Interviewer: The target is a pectinesterase inhibitor domain-containing protein from Brassica oleracea.

Target sequence: MGADSILLTVTALNLTVFFAKSATKYIKNIPHSGNGLTRFEAGAVADCLEEIGDSVSELQDSLRELDSINHKDSSKFEMVMSDVKTWVSAALTNDDTCMDGFGQSAGAKAAVKDLVRGHVIKVSRMTSNALALINMYASTDVH

Starting minibinder: DDDDDEEYARAVRKRRAVIEEARRRGREELAQLLEILLNVKILAKEDRADEAEALFRRFKSEVRAYVEDNA

Predicted structure:
Amino acid sequence: MGADSILLTVTALNLTVFFAKSATKYIKNIPHSGNGLTRFEAGAVADCLEEIGDSVSELQDSLRELDSINHKDSSKFEMVMSDVKTWVSAALTNDDTCMDGFGQSAGAKAAVKDLVRGHVIKVSRMTSNALALINMYASTDVH
Amino acid sequence: DDDDDEEYARAVRKRRAVIEEARRRGREELAQLLEILLNVKILAKEDRADEAEALFRRFKSEVRAYVEDNA
């Protein structure tokens, strides 16, 4: 029971890291794929890349905590799941901060905004789904 | 580039092995959930973002039911 939930959580978190790293690669390549960025756009892109980088670091911390779980040590399980919830919530905040900052940028062209938001919204949705799974897991109190 | 493709291929092989292990253990519903997540990754890699997102929403609905059934 608990092993299945851990496996699904680990799998969802690894997928979220994949999406975040893919978004980073696309966003880093925007200057090479188009007419280049204005100074304002370059700053917003750099800020967003930093936020997504923090999100990846937090998701990887969550994965390290989950790797430490042995289902035979049930007292450690609750502490680890609480830590994981905290880390994944922080990652979601970083994803949302990137989207909010870029979505409100008056100086960025719509095409740049749409490209960045198109990649980051998938990361944010993946992070949110992983958090929802963690919360469902905690609320069912598997015996 | 070539490093990204190899990393992707390795990740896909690892996920398939997990799915097959779940099936070998008779955990078909778990295997189906894991397969949905793998297919989301594949669609995203193929730049089929709308299909990946739709399948992702299906995952959310199905994982809720699975957790409730196995609580």
């Amino acid at each position: 029971m608990g092993a299945d939930s851990i496996l699904l959580t680990v799998t969802a978190l690894n997928l979220t890291v994949f999406f975040a790293k893919s978004a980073t690669k696309y966003i880093k390549n925007i200057p090479h794929s188009g007419n280049g960025l204005t100074r304002f756009e370059a700053g917003a892109v750099a800020d967003c890349l930093e936020e997504i980088g923090d999100s990846v670091s937090e998701l990887q911390d969550s994965l390290r905590e989950l790797d430490s779980i042995n289902h035979k040590d049930s007292s450690k399980f609750e502490m680890v799941m609480s830590d994981v919830k905290t880390w994944v919530s922080a990652a979601l905040t970083n994803d949302d901060t990137c989207m909010d900052g870029f979505g409100q940028s008056a100086g960025a062209k719509a095409a740049v905004k749409d490209l960045v938001r198109g990649h980051v919204i998938k990361v944010s949705r993946m992070t949110s789904n992983a958090l929802a799974l963690i919360n469902m897991y905690a609320s069912t109190d598997v015996h | 580039d070539d490093d990204d493709d190899e990393e992707y291929a390795r990740a896909v092989r690892k996920r398939r092995a997990v799915i097959e292990e779940a099936r070998r253990r008779g955990r078909e519903e778990l295997a189906q959930l894991l397969e949905i997540l793998l297919n989301v990754k594949i669609l995203a890699k193929e730049d089929r973002a709308d299909e990946a997102e739709a399948l992702f929403r299906r995952f959310k609905s199905e994982v809720r039911a699975y957790v409730e059934d196995n609580a």

Designer: All structures and binding effects here are computed predictions, not measurements.

Interviewer: The starting binder is our reference. Its L33 rests on target L8, and its F56 on R125, M126 and N129. Would L33R+F56L be predicted to mature affinity?

Designer: No, predicted affinity erodes sharply. The model cannot place this variant reliably. Putting charge against a leucine and removing an aromatic ring could each contribute.

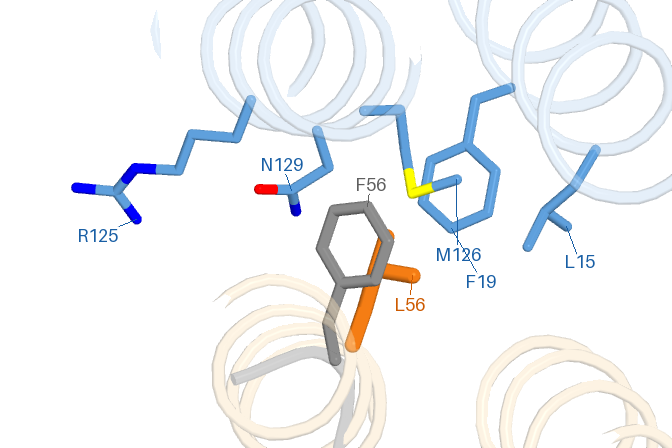
F56L, overlaid on the reference pose near target R125, M126 and N129, with the old side chain gray, the new orange and target residues blue. The close-ups each come from a single predicted structure, whose polar contacts are dashed; the discussion ignores those that don't recur across predictions.

Interviewer: Binder V40 touches target L15 and F19, while A71 grazes M1 and T140. Is V40I+A71Q deleterious to predicted binding?

Designer: No, it is about neutral, so the reference stays. Isoleucine keeps valine's partners and glutamine only brushes T140, apparently adding little.

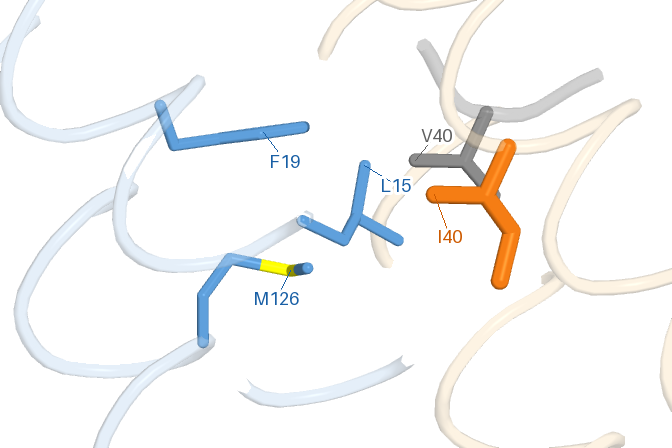
V40I beside target L15, F19 and M126.

Interviewer: Binder R15 hydrogen-bonds to target T11, and L34 lies against L7, L8 and T11. Is R15T+L34V worth pursuing?

Designer: No, it is predicted to bind worse. Its pose is uncertain, but both shorter side chains may fall short of the target helix.

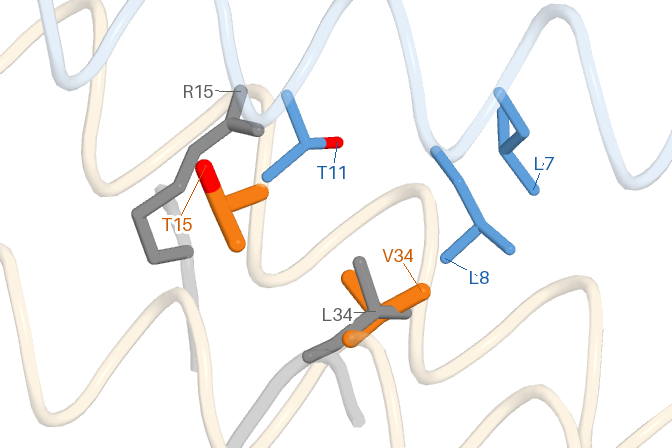
R15T+L34V near target L7, L8 and T11.

Interviewer: Binder E53 forms a salt bridge with target R125, and N70 touches M1. Would ordering E53K+N70M give me a better binder?

Designer: No, a far worse one by prediction, with no dependable pose. Lysine may repel R125, though I cannot separate that from the methionine's effect.

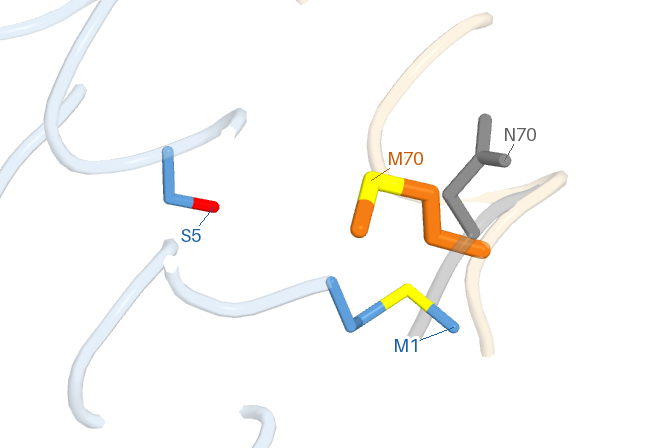
N70M, overlaid on the reference pose near target M1 and S5.

Interviewer: Binder V63 contacts target L133. Classify V63M as affinity-enhancing, affinity-reducing or neutral.

Designer: Strongly affinity-enhancing in the model, and it becomes the reference. Methionine keeps L133 and also reaches target L8. Its longer, flexible side chain probably fills space between two target helices. The gain comes even though binder E53 loses its salt bridge.

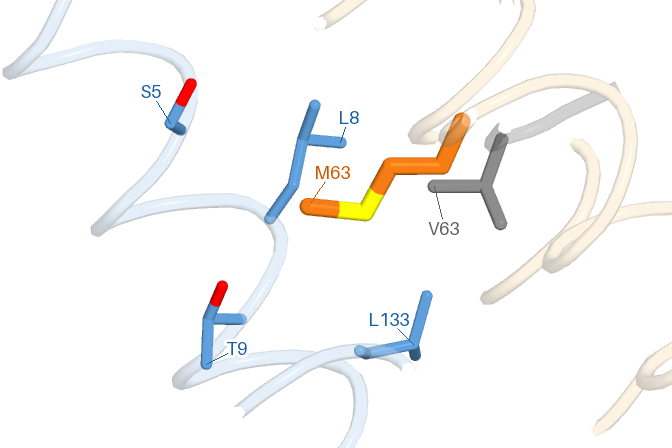
V63M among target S5, L8, T9 and L133.

Interviewer: Binder K41 lies along target L15 and F18, and E53 now rests on R125 and M126. Would K41L+E53V count as affinity-maturing?

Designer: Yes, predicted affinity improves, and both substitutions enter the reference. Leucine keeps lysine's partners, while valine adds target F19 and K122. Nonpolar side chains likely suit this oily patch, including the hydrocarbon stems of the target's lysine and arginine. Either substitution could be responsible.

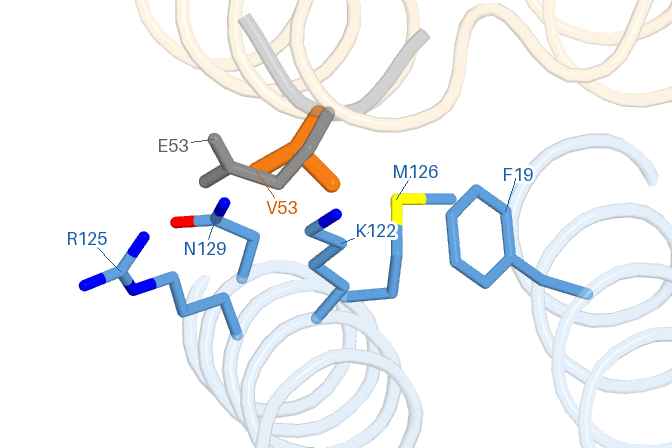
E53V beside target F19, K122, R125 and M126.

Interviewer: Binder L37 nestles against target T11, A12 and L15, and V67 touches T140. Is L37Y+V67Y deleterious?

Designer: Yes, severely so in the prediction, and no convincing pose emerges. Tyrosine may be too bulky, particularly at the closely surrounded position 37.

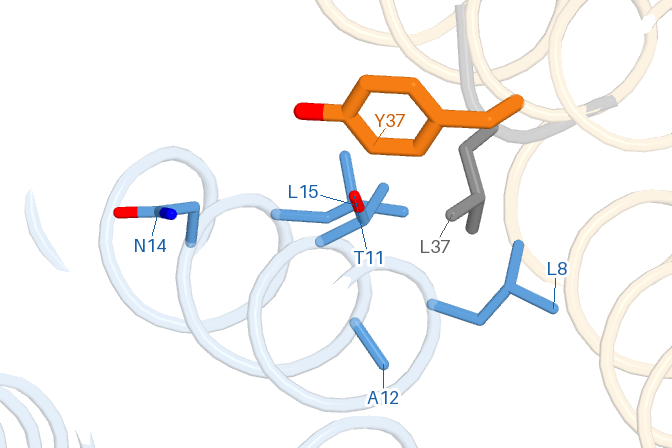
L37Y near target T11, A12 and L15.

Interviewer: Binder R27 pairs with the charge of target D4. Binder Y66 hydrogen-bonds to that same aspartate and touches L8. Is R27F+Y66L worth pursuing?

Designer: No, modelled binding is much worse and the placement is unreliable. Neither new side chain can hydrogen-bond, which could leave the aspartate covered without a partner.

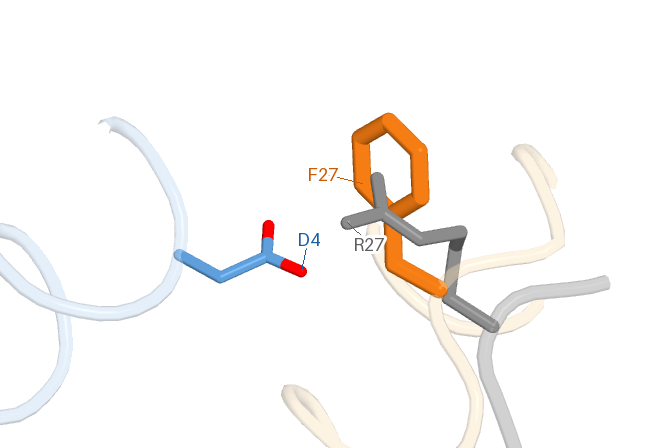
R27F, overlaid on the reference pose near target D4.

Interviewer: Binder D47 hydrogen-bonds to target Y26, and V53 meets F19, K122, R125 and M126. Would ordering D47N+V53R get me a better binder?

Designer: No, expect a far worse one. The pose is doubtful, but the result echoes the design containing E53K: positive charge probably sits badly beside target K122 and R125.

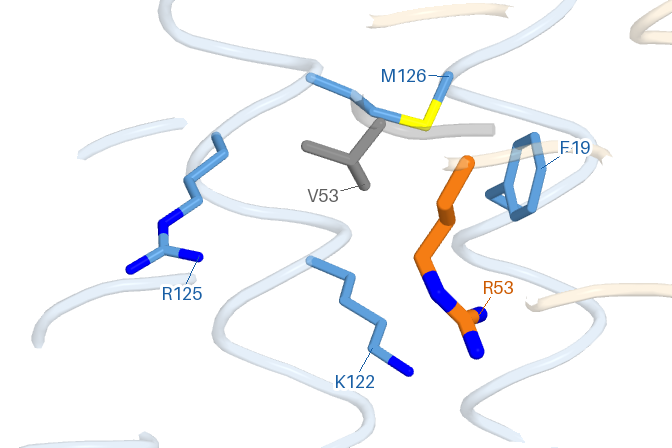
V53R near target F19, K122, R125 and M126.

Interviewer: Binder A44 touches target F18 and F19, while R57 skims N129. How would you classify A44W+R57E?

Designer: Affinity-enhancing, by prediction, so this is the new reference. Tryptophan keeps both phenylalanines, extends to target K122, V123 and M126, and hydrogen-bonds to S22. Glutamate forms a salt bridge with R125. Filling a hollow and complementing a charge could both help.

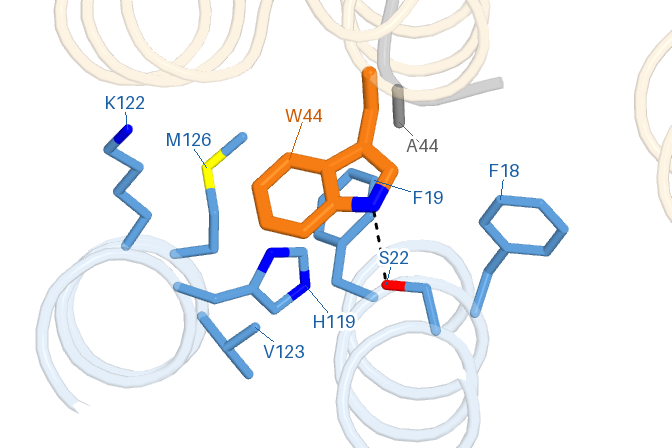
A44W among target F18, F19, S22, K122, V123 and M126.

Interviewer: Binder F56 now contacts target A12, M126, N129 and L133, and Y66 hydrogen-bonds to and leans on target D4. Would F56W+Y66H mature affinity?

Designer: No, computed affinity erodes. Tryptophan adds target L15, T16, F19, A130 and a hydrogen bond to the M126 backbone, but leaves L133. Histidine keeps only the hydrogen bond to D4. The larger ring may disturb its neighbors, since binder V40 loses target L15; extra contacts need not mean a better fit.

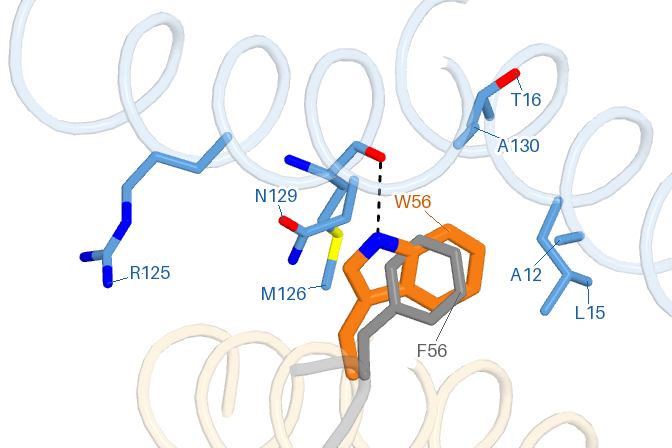
F56W among target A12, L15, T16, M126, N129 and A130.

Interviewer: Binder Y8 rests against target F18, and F59 against L8 and L133. Is Y8R+F59L deleterious?

Designer: Yes, predicted binding drops steeply. Neither replacement holds a consistent contact with the target, suggesting that the aromatic rings supply reach and surface that these side chains lack.

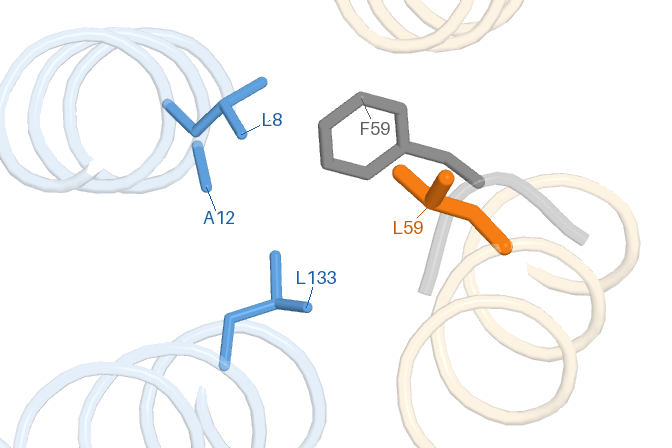
F59L near target L8, A12 and L133.

Interviewer: Binder E7 makes a salt bridge with target K21, and L33 still touches L8. Is E7P+L33E worth pursuing?

Designer: No, it is predicted to bind far worse. Proline gives up the salt bridge, only grazes target F18 and may distort the first helix. Glutamate still meets L8, but charge there is probably costly, as it may be with L33R.

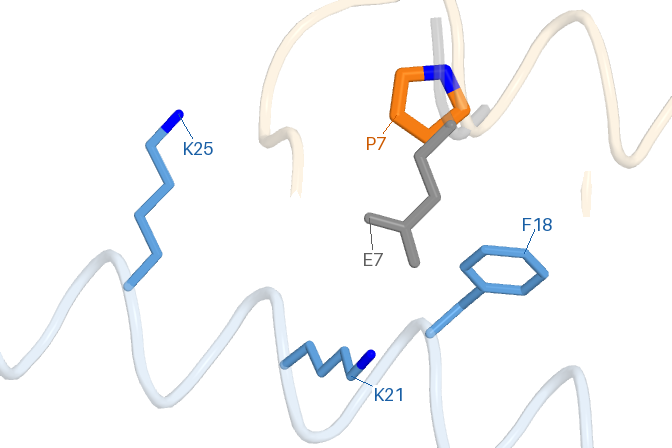
E7P near target F18, K21 and K25.

Interviewer: Binder V18 contacts target L7, and L41 contacts L15 and F18. Would ordering V18I+L41Y give me a better binder?

Designer: No, a worse one in the model. Tyrosine keeps leucine's partners, but isoleucine loses steady contact, and the salt bridges to target K21 and K25 disappear. The added bulk may shift the binder's first helix.

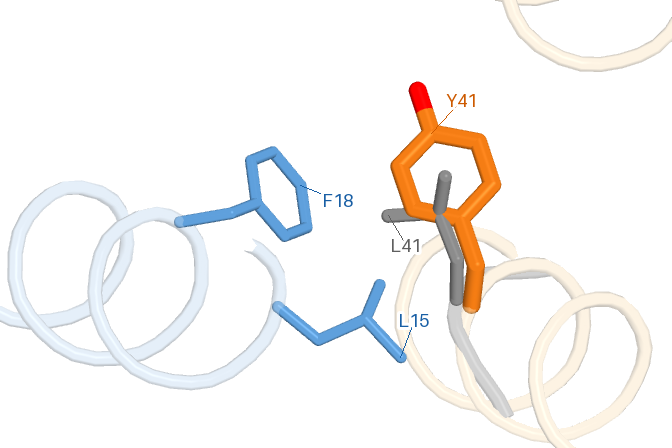
L41Y beside target L15 and F18.

Interviewer: The binder's own D4 lies against target K25 in a salt bridge, and A49 just brushes K122. Classify D4L+A49Q.

Designer: Predicted to be affinity-enhancing, and it becomes the reference. Leucine lies across target F18, S22 and K25, whereas glutamine merely grazes H119 and K122. Nonpolar packing may outweigh an exposed salt bridge here, though neither substitution is assessed alone.

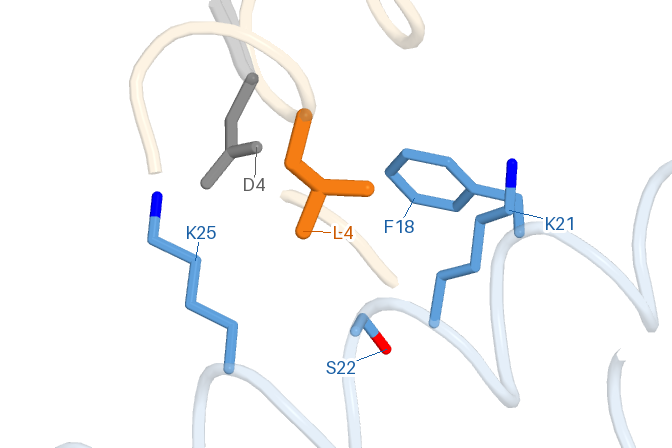
D4L beside target F18, K21, S22 and K25.

Interviewer: Binder F56 touches target A12, M126, N129 and L133. K60 hydrogen-bonds to N129 and also touches L133. Would F56Y+K60M be affinity-maturing?

Designer: No, expected affinity falls. Tyrosine loses A12 and L133, while methionine rests on A132 and L133 without the hydrogen bond. That lost bond, or a hydroxyl in a largely nonpolar pocket, could explain it.

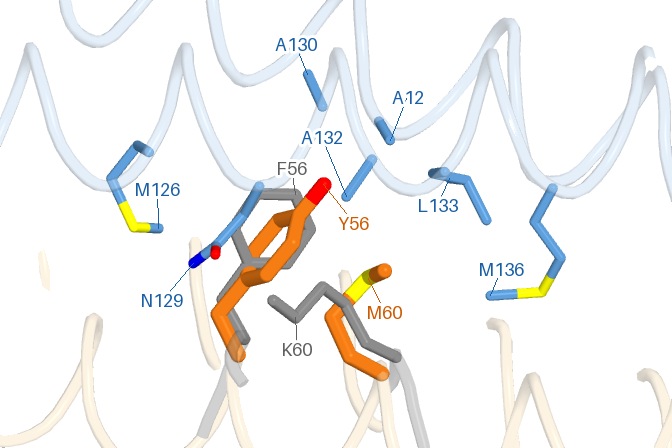
F56Y+K60M near target A12, M126, N129, A132 and L133.

Interviewer: Which design comes out best overall?

Designer: The one carrying D4L+K41L+A44W+A49Q+E53V+R57E+V63M. It has a confidently modelled interface and is predicted to bind far better than the start.

Final sequence: DDDLDEEYARAVRKRRAVIEEARRRGREELAQLLEILLNVLILWKEDRQDEAVALFERFKSEMRAYVEDNA

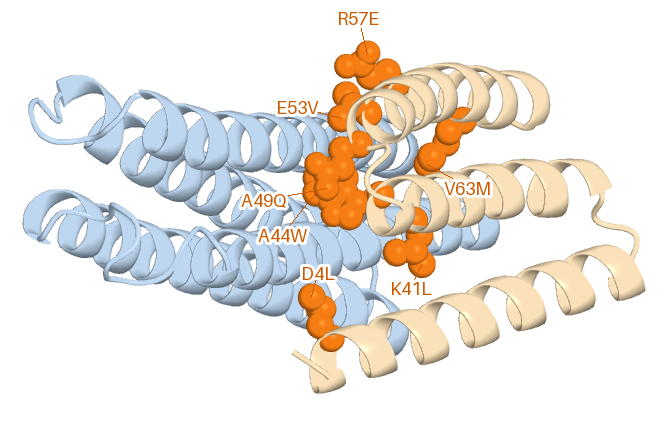
The final complex, with the target pale blue, the binder pale orange and side chains that differ from the start as orange spheres.

Interviewer: What does this target want from a binder?

Designer: The predictions favor a fitted nonpolar core. Binder M63 and F59 span target L8 and L133, while L33, L34 and L37 follow the helix bearing target L8 and L15. Binder L4, Y8, L41 and W44 cover target F18, and V53 and F56 rest on M126.

Around that core, they favor polar partners: binder R27 and Y66 for target D4, R15 for T11, K60 for N129, and acidic E7, D50 and E57 for K21, K122 and R125.

They argue against charge at binder position 33, positive charge at 53, proline at 7, tyrosine at 37 or 41, and replacing F56 with leucine, tryptophan or tyrosine. Only V63M is assessed in isolation, so the other preferences are inferred from paired substitutions and modelled contacts.